Swapping side chains in a minibinder against a flavin reductase like protein

The target is a flavin reductase like domain-containing protein from a Chloroflexota bacterium.

Target sequence: MVLIIFQMIMNDQNLKDAWAAFPTGVSIITSKDFHGECHGMTANSIMSFSIDPPLVLISVAKSRESNILIKKHRKFGLNILNSDQNEIANFYSAPSEKKIINKINWDLVKYNEVYLISNSLVKMACNVVKQYDHADHTLFIGSVFKLEVEKRKPLIWYDRKYAELV

Starting binder, the first baseline: MKLTEEDKEFAREMAKDAVAGDPKARAKLYNYMKRRAKESNEEFSDDDQFEIMKFMSDEIRKLAQ

Co-folded model of the target and the binder:
Amino acid sequence: MVLIIFQMIMNDQNLKDAWAAFPTGVSIITSKDFHGECHGMTANSIMSFSIDPPLVLISVAKSRESNILIKKHRKFGLNILNSDQNEIANFYSAPSEKKIINKINWDLVKYNEVYLISNSLVKMACNVVKQYDHADHTLFIGSVFKLEVEKRKPLIWYDRKYAELV
Amino acid sequence: MKLTEEDKEFAREMAKDAVAGDPKARAKLYNYMKRRAKESNEEFSDDDQFEIMKFMSDEIRKLAQ
């Protein structure tokens, strides 16, 4: 009897390909930077955690500036983008040097030391209530203390491309 | 841990690489600091990380103007 053994090839590219098959919204995680101004990173590693109390969860690589900024300031903004905001997503997905030298052309609002992006589909200002380091990431649990929702079509990320709901 | 002039020199090189378009420059600095801390039997604390990453960010600003 011949045993057929299937081996799954585990490598970085196969795992990335698997996640590319999962459609997500697009968000910007905002925080104060090293000088008190707004820093942001484009992300889809977010999750609703609890409604009562109102908690969200985000995952941030330890090597990202947002990681140490959120750890220091204990606050972050979560800005879910609408279908007209792909330029915002591109800007905050760029390396930090481009975010330092290029000016933004959209408005920010500040609520209790948290920067949020005006006209986003959803804006949440959060206090960090728990964090957990594991491997090369930190999980942050944020308590939502400011919430605004607009009725707009969401920006979608699927198969390494921006998309929108029809 | 004590941030050395060698650590700062590496951060300056990573700032140059970042401006030149290397998207992994910050990860390289982070991994360098982790490795140096392990080799020296020291802790790379959150405060240490904030300090060296701020140093790199400031160097990028100088290079950009």

All structures and binding changes described here are computed predictions, not laboratory measurements.

1. Q: What happens on changing the binder's glutamine 49 to methionine and aspartate 58 to glycine? Both sit in helix 3, where Gln49 hydrogen-bonds to the backbone of target Lys62 and touches Ile68, and Asp58 hydrogen-bonds to target His35. A: Predicted binding is unchanged, and the baseline stays. Met49 keeps only the Ile68 contact, and Gly58 hardly reaches His35. Binder Ser57 now hydrogen-bonds to that histidine, which may offset the lost bonds.

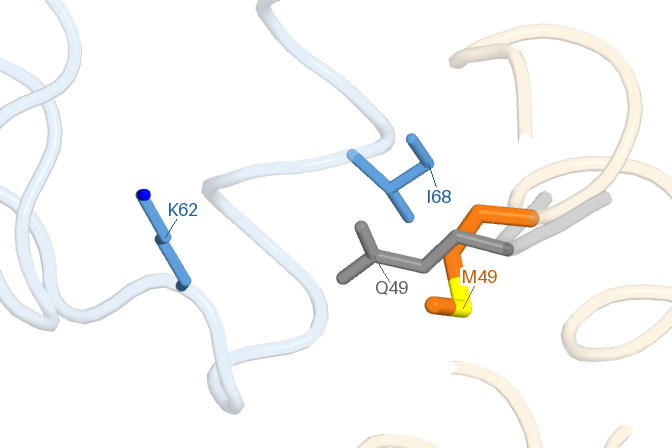
Glutamine 49 to methionine near target Lys62 and Ile68, with the old side chain gray, the new one orange and target residues blue. The close-ups each come from a single predicted structure, whose polar contacts are dashed; the discussion ignores those that don't recur across predictions.

2. Q: How does swapping the binder's arginine 61 to leucine play out? This helix 3 arginine forms a salt bridge with target Asp33 and rests against Ile100. A: Predicted affinity stays about level, so the swap is set aside. Leu61 gives up the salt bridge but still meets Ile100, suggesting that the charge pair is dispensable here.

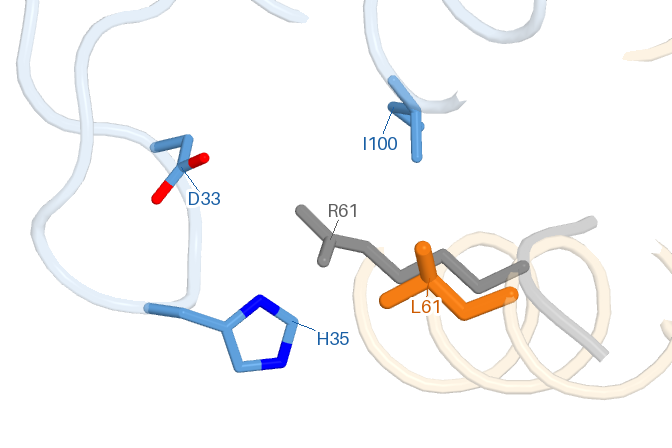
Arginine 61 to leucine, with target Asp33, His35 and Ile100.

3. Q: In helix 2, the binder's Tyr30 lies against target loop residues Lys62 and Ser63. What comes of tyrosine 30 to glutamate? A: The model finds the variant about as likely to bind, and the baseline stands. Glu30 hydrogen-bonds to Ser63 but leaves Lys62. Binder Arg26 loses its salt bridges to target Glu65 and Glu97, while binder Met53 gains contact with Glu65 and Ile68, so the changes may cancel.

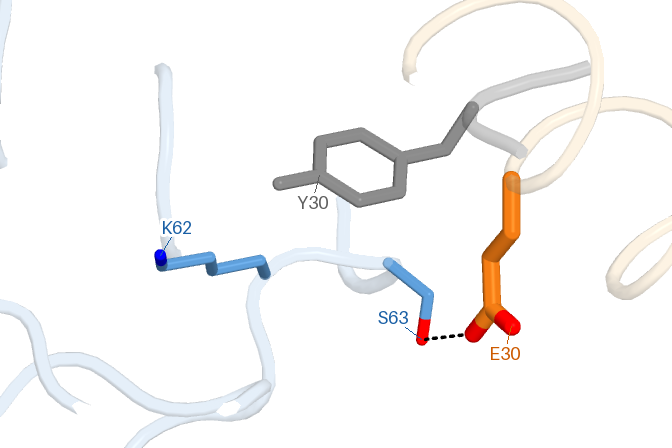
Tyrosine 30 to glutamate, with target Lys62 and Ser63.

4. Q: The binder's Asp46, in helix 3, makes a salt bridge with target Lys71. What does aspartate 46 to glutamine do? A: There is no clear predicted gain or loss, and Asp46 stays. Gln46 still lies against Lys71, so a neutral polar side chain seems to serve about as well as the charge.

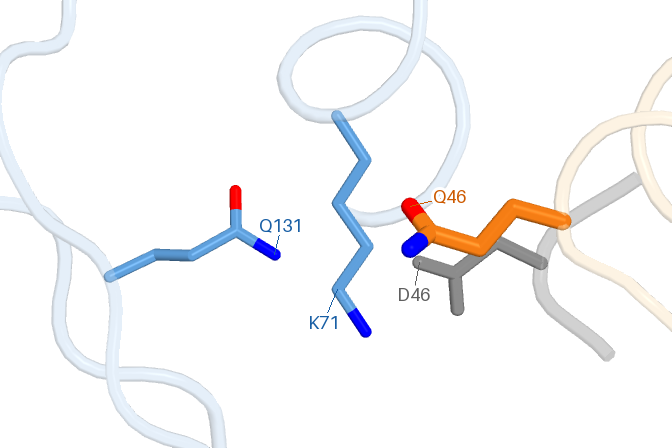
Aspartate 46 to glutamine, with target Lys71 and Gln131.

5. Q: What follows from swapping the binder's phenylalanine 50 to tyrosine? Its ring reaches from helix 3 to target Phe34, Ile68 and Lys72. A: Predicted binding is improved, and this variant becomes the baseline. Tyr50 touches the same residues, so the contacts do not explain the gain. Possibly the hydroxyl suits the polar surroundings of Lys72 while the ring preserves the hydrophobic fit.

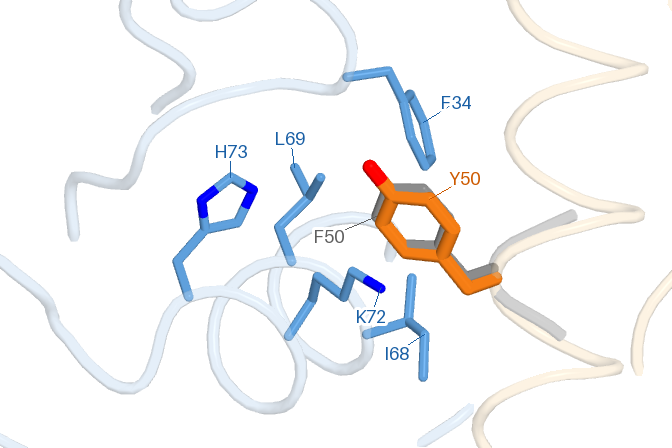
Phenylalanine 50 to tyrosine, with target Phe34, Ile68, Leu69, Lys72 and His73.

6. Q: In this baseline, the binder's Arg61 leans on target His35 and Ile100. What is the effect of arginine 61 to glutamate? A: Predicted affinity is much the same, and the swap is not kept. Glu61 retains only the Ile100 contact. With leucine also tolerated, reaching Ile100 may matter more than the charge at this position.

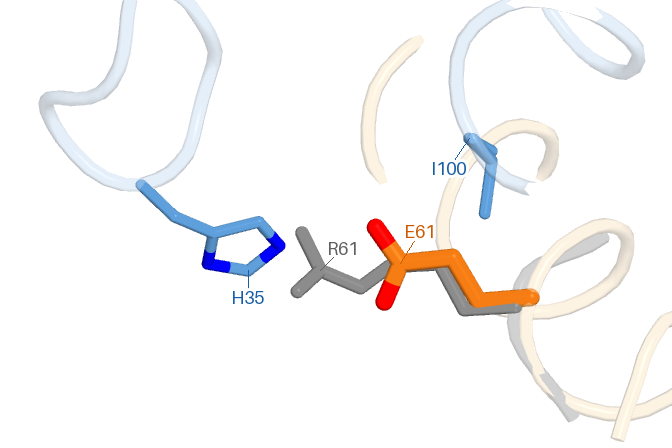
Arginine 61 to glutamate, with target His35 and Ile100.

7. Q: The binder's Tyr50 touches target Phe34, Ile68 and Lys72. How does tyrosine 50 to aspartate fare? A: Predicted affinity decreases sharply, so Tyr50 remains. Asp50 forms a salt bridge with Lys72 and still meets Ile68, but loses Phe34, and binder Asp46 slips away from Ile68. A charge pair apparently cannot replace an aromatic ring on this hydrophobic patch.

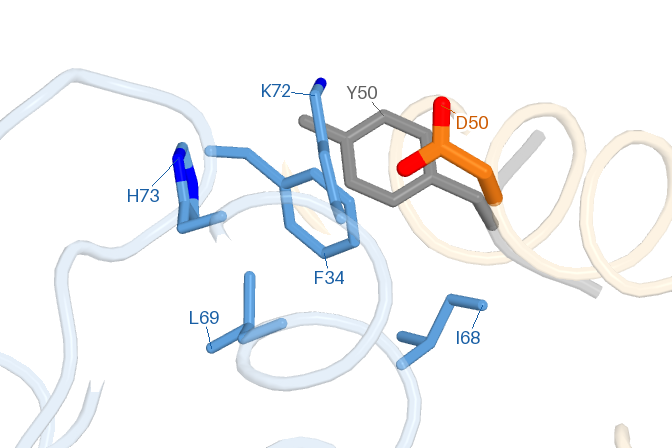
Tyrosine 50 to aspartate, with target Phe34, Ile68, Leu69, Lys72 and His73.

8. Q: What if the binder takes both aspartate 58 to glutamine and arginine 61 to threonine? Asp58 hydrogen-bonds to target His35, and Arg61 touches His35 and Ile100. A: The pair is predicted to impair binding and is dropped. Gln58 finds no lasting partner, and the short Thr61 only grazes Ile100. Each position has tolerated other swaps, so loosening both at once may be the cause, though neither swap can be singled out.

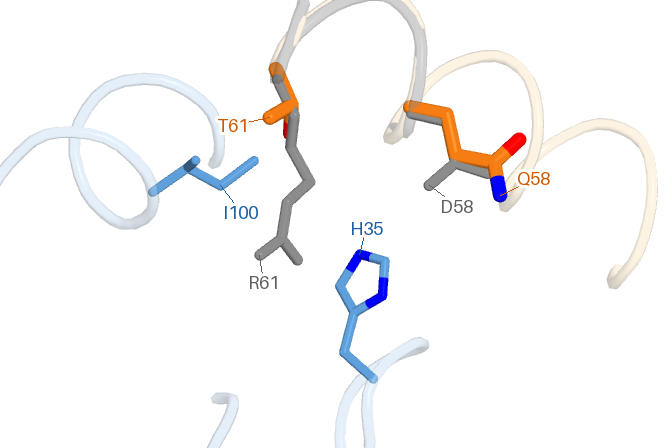
Aspartate 58 to glutamine and arginine 61 to threonine, with target His35 and Ile100.

9. Q: Near the end of helix 3, the binder's Ala64 touches target Ile101. What does alanine 64 to leucine bring? A: The variant is more likely to bind, by the model, and becomes the baseline. Leu64 reaches Glu97 and Ile100 as well as Ile101. The larger hydrophobic side chain probably covers surface on this target helix that alanine leaves exposed.

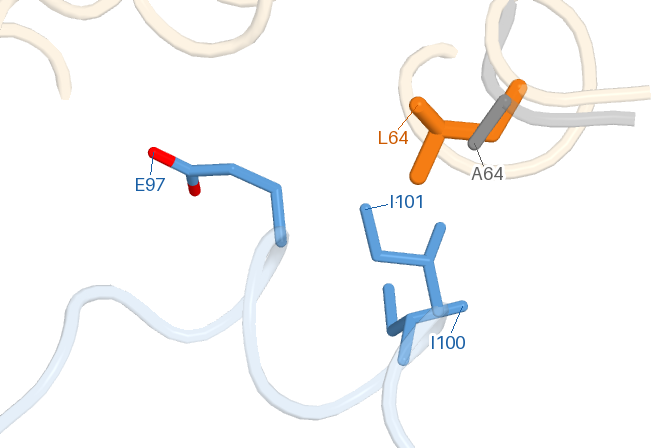
Alanine 64 to leucine, with target Glu97, Ile100 and Ile101.

10. Q: How does the binder respond to tyrosine 30 to phenylalanine together with glutamine 49 to methionine? Tyr30 touches target Lys62 and Ser63, while Gln49 bonds to the Lys62 backbone and touches Ile68. A: Predicted binding is essentially unchanged, and neither swap is carried forward. Phe30 keeps both neighbors, and Met49 keeps Ile68 without the hydrogen bond. Binder Asp47 gains a salt bridge with target Lys72. Neither the hydroxyl at 30 nor the amide at 49 appears essential.

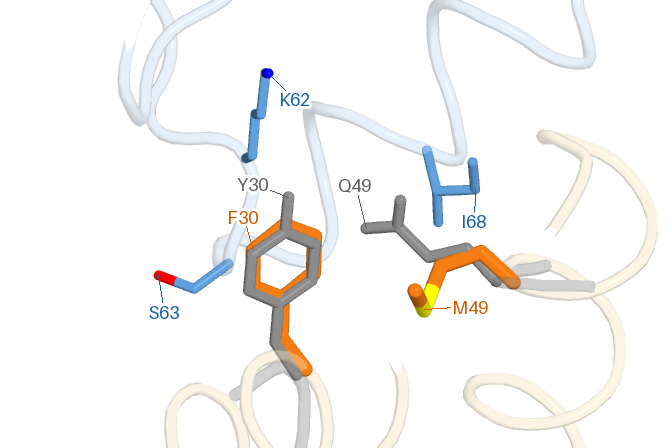
Tyrosine 30 to phenylalanine and glutamine 49 to methionine, with target Lys62, Ser63 and Ile68.

11. Q: What results from the binder's arginine 26 to phenylalanine plus leucine 64 to asparagine? Arg26, in helix 2, forms salt bridges with target Glu65 and Glu97, and Leu64 touches Glu97, Ile100 and Ile101. A: Predicted affinity holds steady, as does the baseline. Phe26 lies against Glu65, Ser96 and Ile100, while Asn64 keeps only Ile101. The ring's new contacts may make up for those lost at 64, but the effects are not separated.

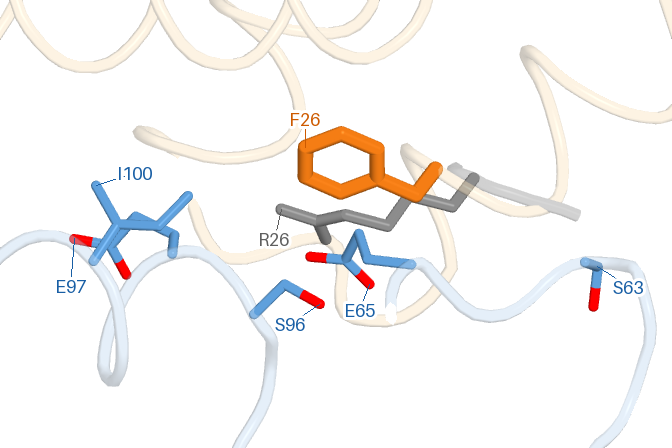
Arginine 26 to phenylalanine, with target Ser63, Glu65, Ser96, Glu97 and Ile100.

12. Q: And what of the binder's arginine 26 to phenylalanine combined with methionine 53 to tyrosine? Arg26 pairs with target Glu65 and Glu97, and Met53, in helix 3, touches target Phe34. A: Predicted affinity increases, and both swaps enter the baseline. Phe26 rests against Glu65. Tyr53 keeps Phe34, adds Ser63 and Glu65, and hydrogen-bonds to the Ser63 backbone, while binder Arg61 gains a hydrogen bond to target His35. Tyrosine's mix of ring contact and hydrogen bonding is a plausible reason, but the credit belongs to the pair.

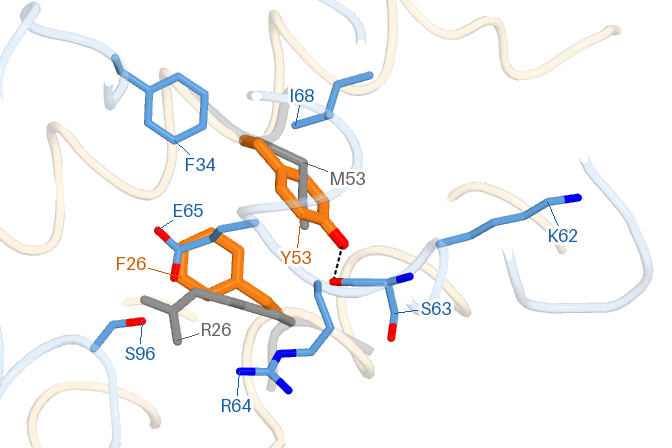
Methionine 53 to tyrosine and arginine 26 to phenylalanine, with target Phe34, Lys62, Ser63, Arg64, Glu65, Ile68 and Ser96.

13. Q: The binder's Asp46 now touches target Ile68, forms a salt bridge with Lys71 and sits near the like-charged Asp133. What happens with aspartate 46 to tryptophan? A: The result is a predicted loss, so Asp46 stays. Trp46 lies against Lys71 and Lys72, without the salt bridge or the Ile68 contact. Since neutral glutamine is tolerated, the ring's bulk is a likelier cause than the missing charge.

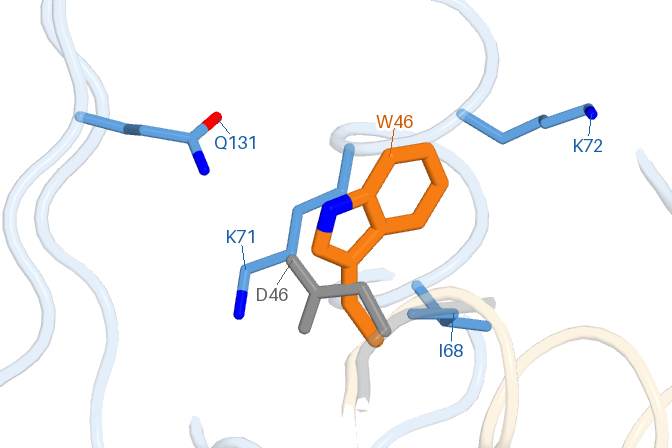
Aspartate 46 to tryptophan, with target Ile68, Lys71, Lys72 and Gln131.

14. Q: What comes of the binder's glycine 21 to valine with arginine 61 to isoleucine? Gly21, in a loop, just brushes target Pro95 and Glu97. Arg61 pairs with target Asp33, hydrogen-bonds to His35 and touches Ile100. A: The variant is far less likely to bind, by the model, and is discarded. Val21 meets Glu97, while Ile61 scarcely reaches His35 or Ile100. Valine may strain a loop that relies on glycine's flexibility, and isoleucine, branched near the backbone like threonine, may fit poorly at 61. Either or both could be responsible.

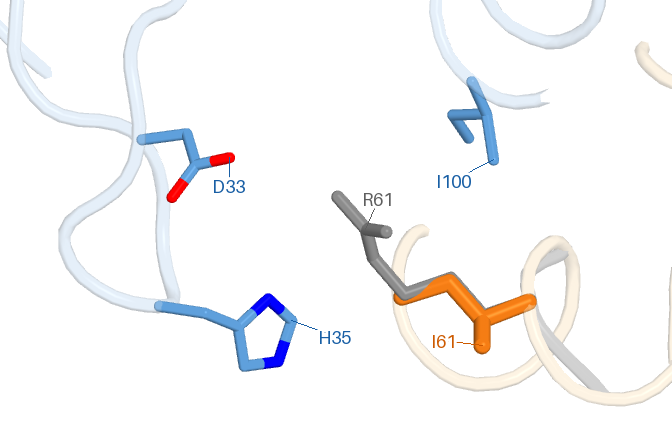
Arginine 61 to isoleucine, with target Asp33, His35 and Ile100.

15. Q: How do the binder's glutamine 49 to tryptophan and tyrosine 53 to methionine fare together? Gln49 bonds to the backbone of target Lys62 and touches Ile68. Tyr53 bonds to the backbone of target Ser63 and touches Phe34 and Glu65. A: Predicted binding is greatly reduced, and the baseline stands. Trp49 keeps glutamine's contacts and adds Ser63. Met53 touches Phe34, Arg64 and Glu65 but lacks the Ser63 bond, and binder Arg61 loses its bond to target His35. Those losses, crowding by tryptophan, or both may explain the drop.

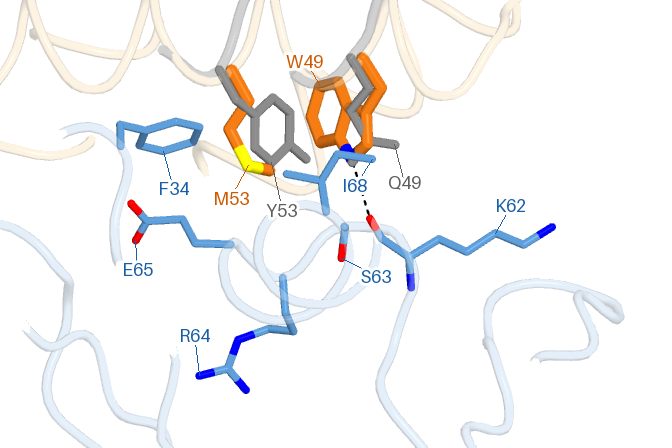
Glutamine 49 to tryptophan and tyrosine 53 to methionine, with target Phe34, Lys62, Ser63, Arg64, Glu65 and Ile68.

16. Q: What does the binder's glycine 21 to valine do alongside glutamine 49 to aspartate? Gly21 lightly touches target Pro95 and Glu97, and Gln49 bonds to the Lys62 backbone and touches Ile68. A: A large loss is predicted, and the swaps are not kept. The model cannot place this binder reliably, so its contacts are unknown. Val21 appears in another large predicted loss, which casts suspicion on it, but a short, charged Asp49 beside the hydrophobic Ile68 could also be costly.

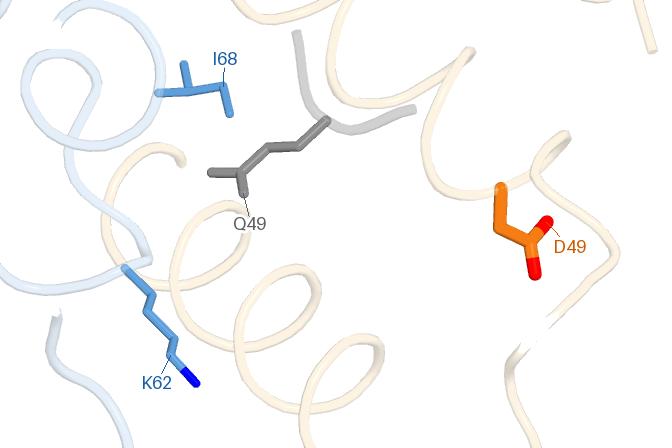
Glutamine 49 to aspartate, with the variant laid onto the baseline's pose near target Lys62 and Ile68.

The best design overall is variant 12, which carries phenylalanine 50 to tyrosine, alanine 64 to leucine, arginine 26 to phenylalanine and methionine 53 to tyrosine. It is predicted to bind far better than the starting binder, and its interface is modelled with confidence.

Final sequence: MKLTEEDKEFAREMAKDAVAGDPKAFAKLYNYMKRRAKESNEEFSDDDQYEIYKFMSDEIRKLLQ

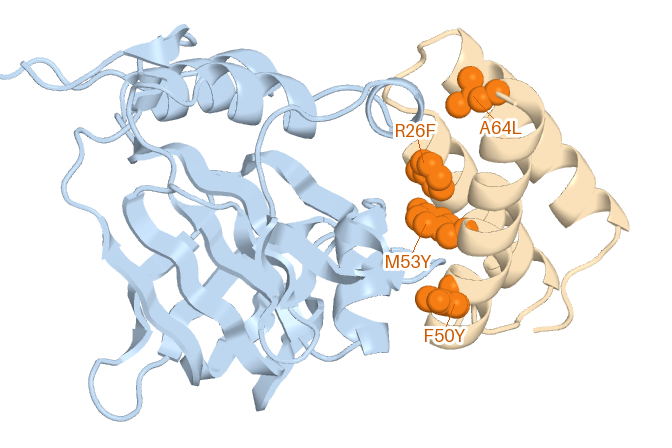
The whole final complex, with the target pale blue, the binder pale orange and the side chains that differ from the start as orange spheres.

So what does this target want? The predictions favor a binder whose helix 3 lays rings and hydrophobic side chains across two patches. At target Phe34 and Ile68, they favor an aromatic residue at binder position 50, tyrosine above phenylalanine. At target Ile100 and Ile101, they favor leucine over alanine at binder position 64. They also favor binder Tyr53, bonded to the target's Ser63 backbone, together with binder Phe26 against target Glu65.

Individual salt bridges seem to matter less. Binder position 61 accepts arginine, leucine or glutamate, all of which reach target Ile100. Position 46 accepts aspartate or glutamine, 49 glutamine or methionine, and 30 tyrosine, phenylalanine or glutamate.

The predictions most clearly disfavor aspartate at binder position 50 and tryptophan at 46. Valine at 21, tryptophan or aspartate at 49, glutamine at 58, and threonine or isoleucine at 61 also call for caution, although each appears only in paired swaps.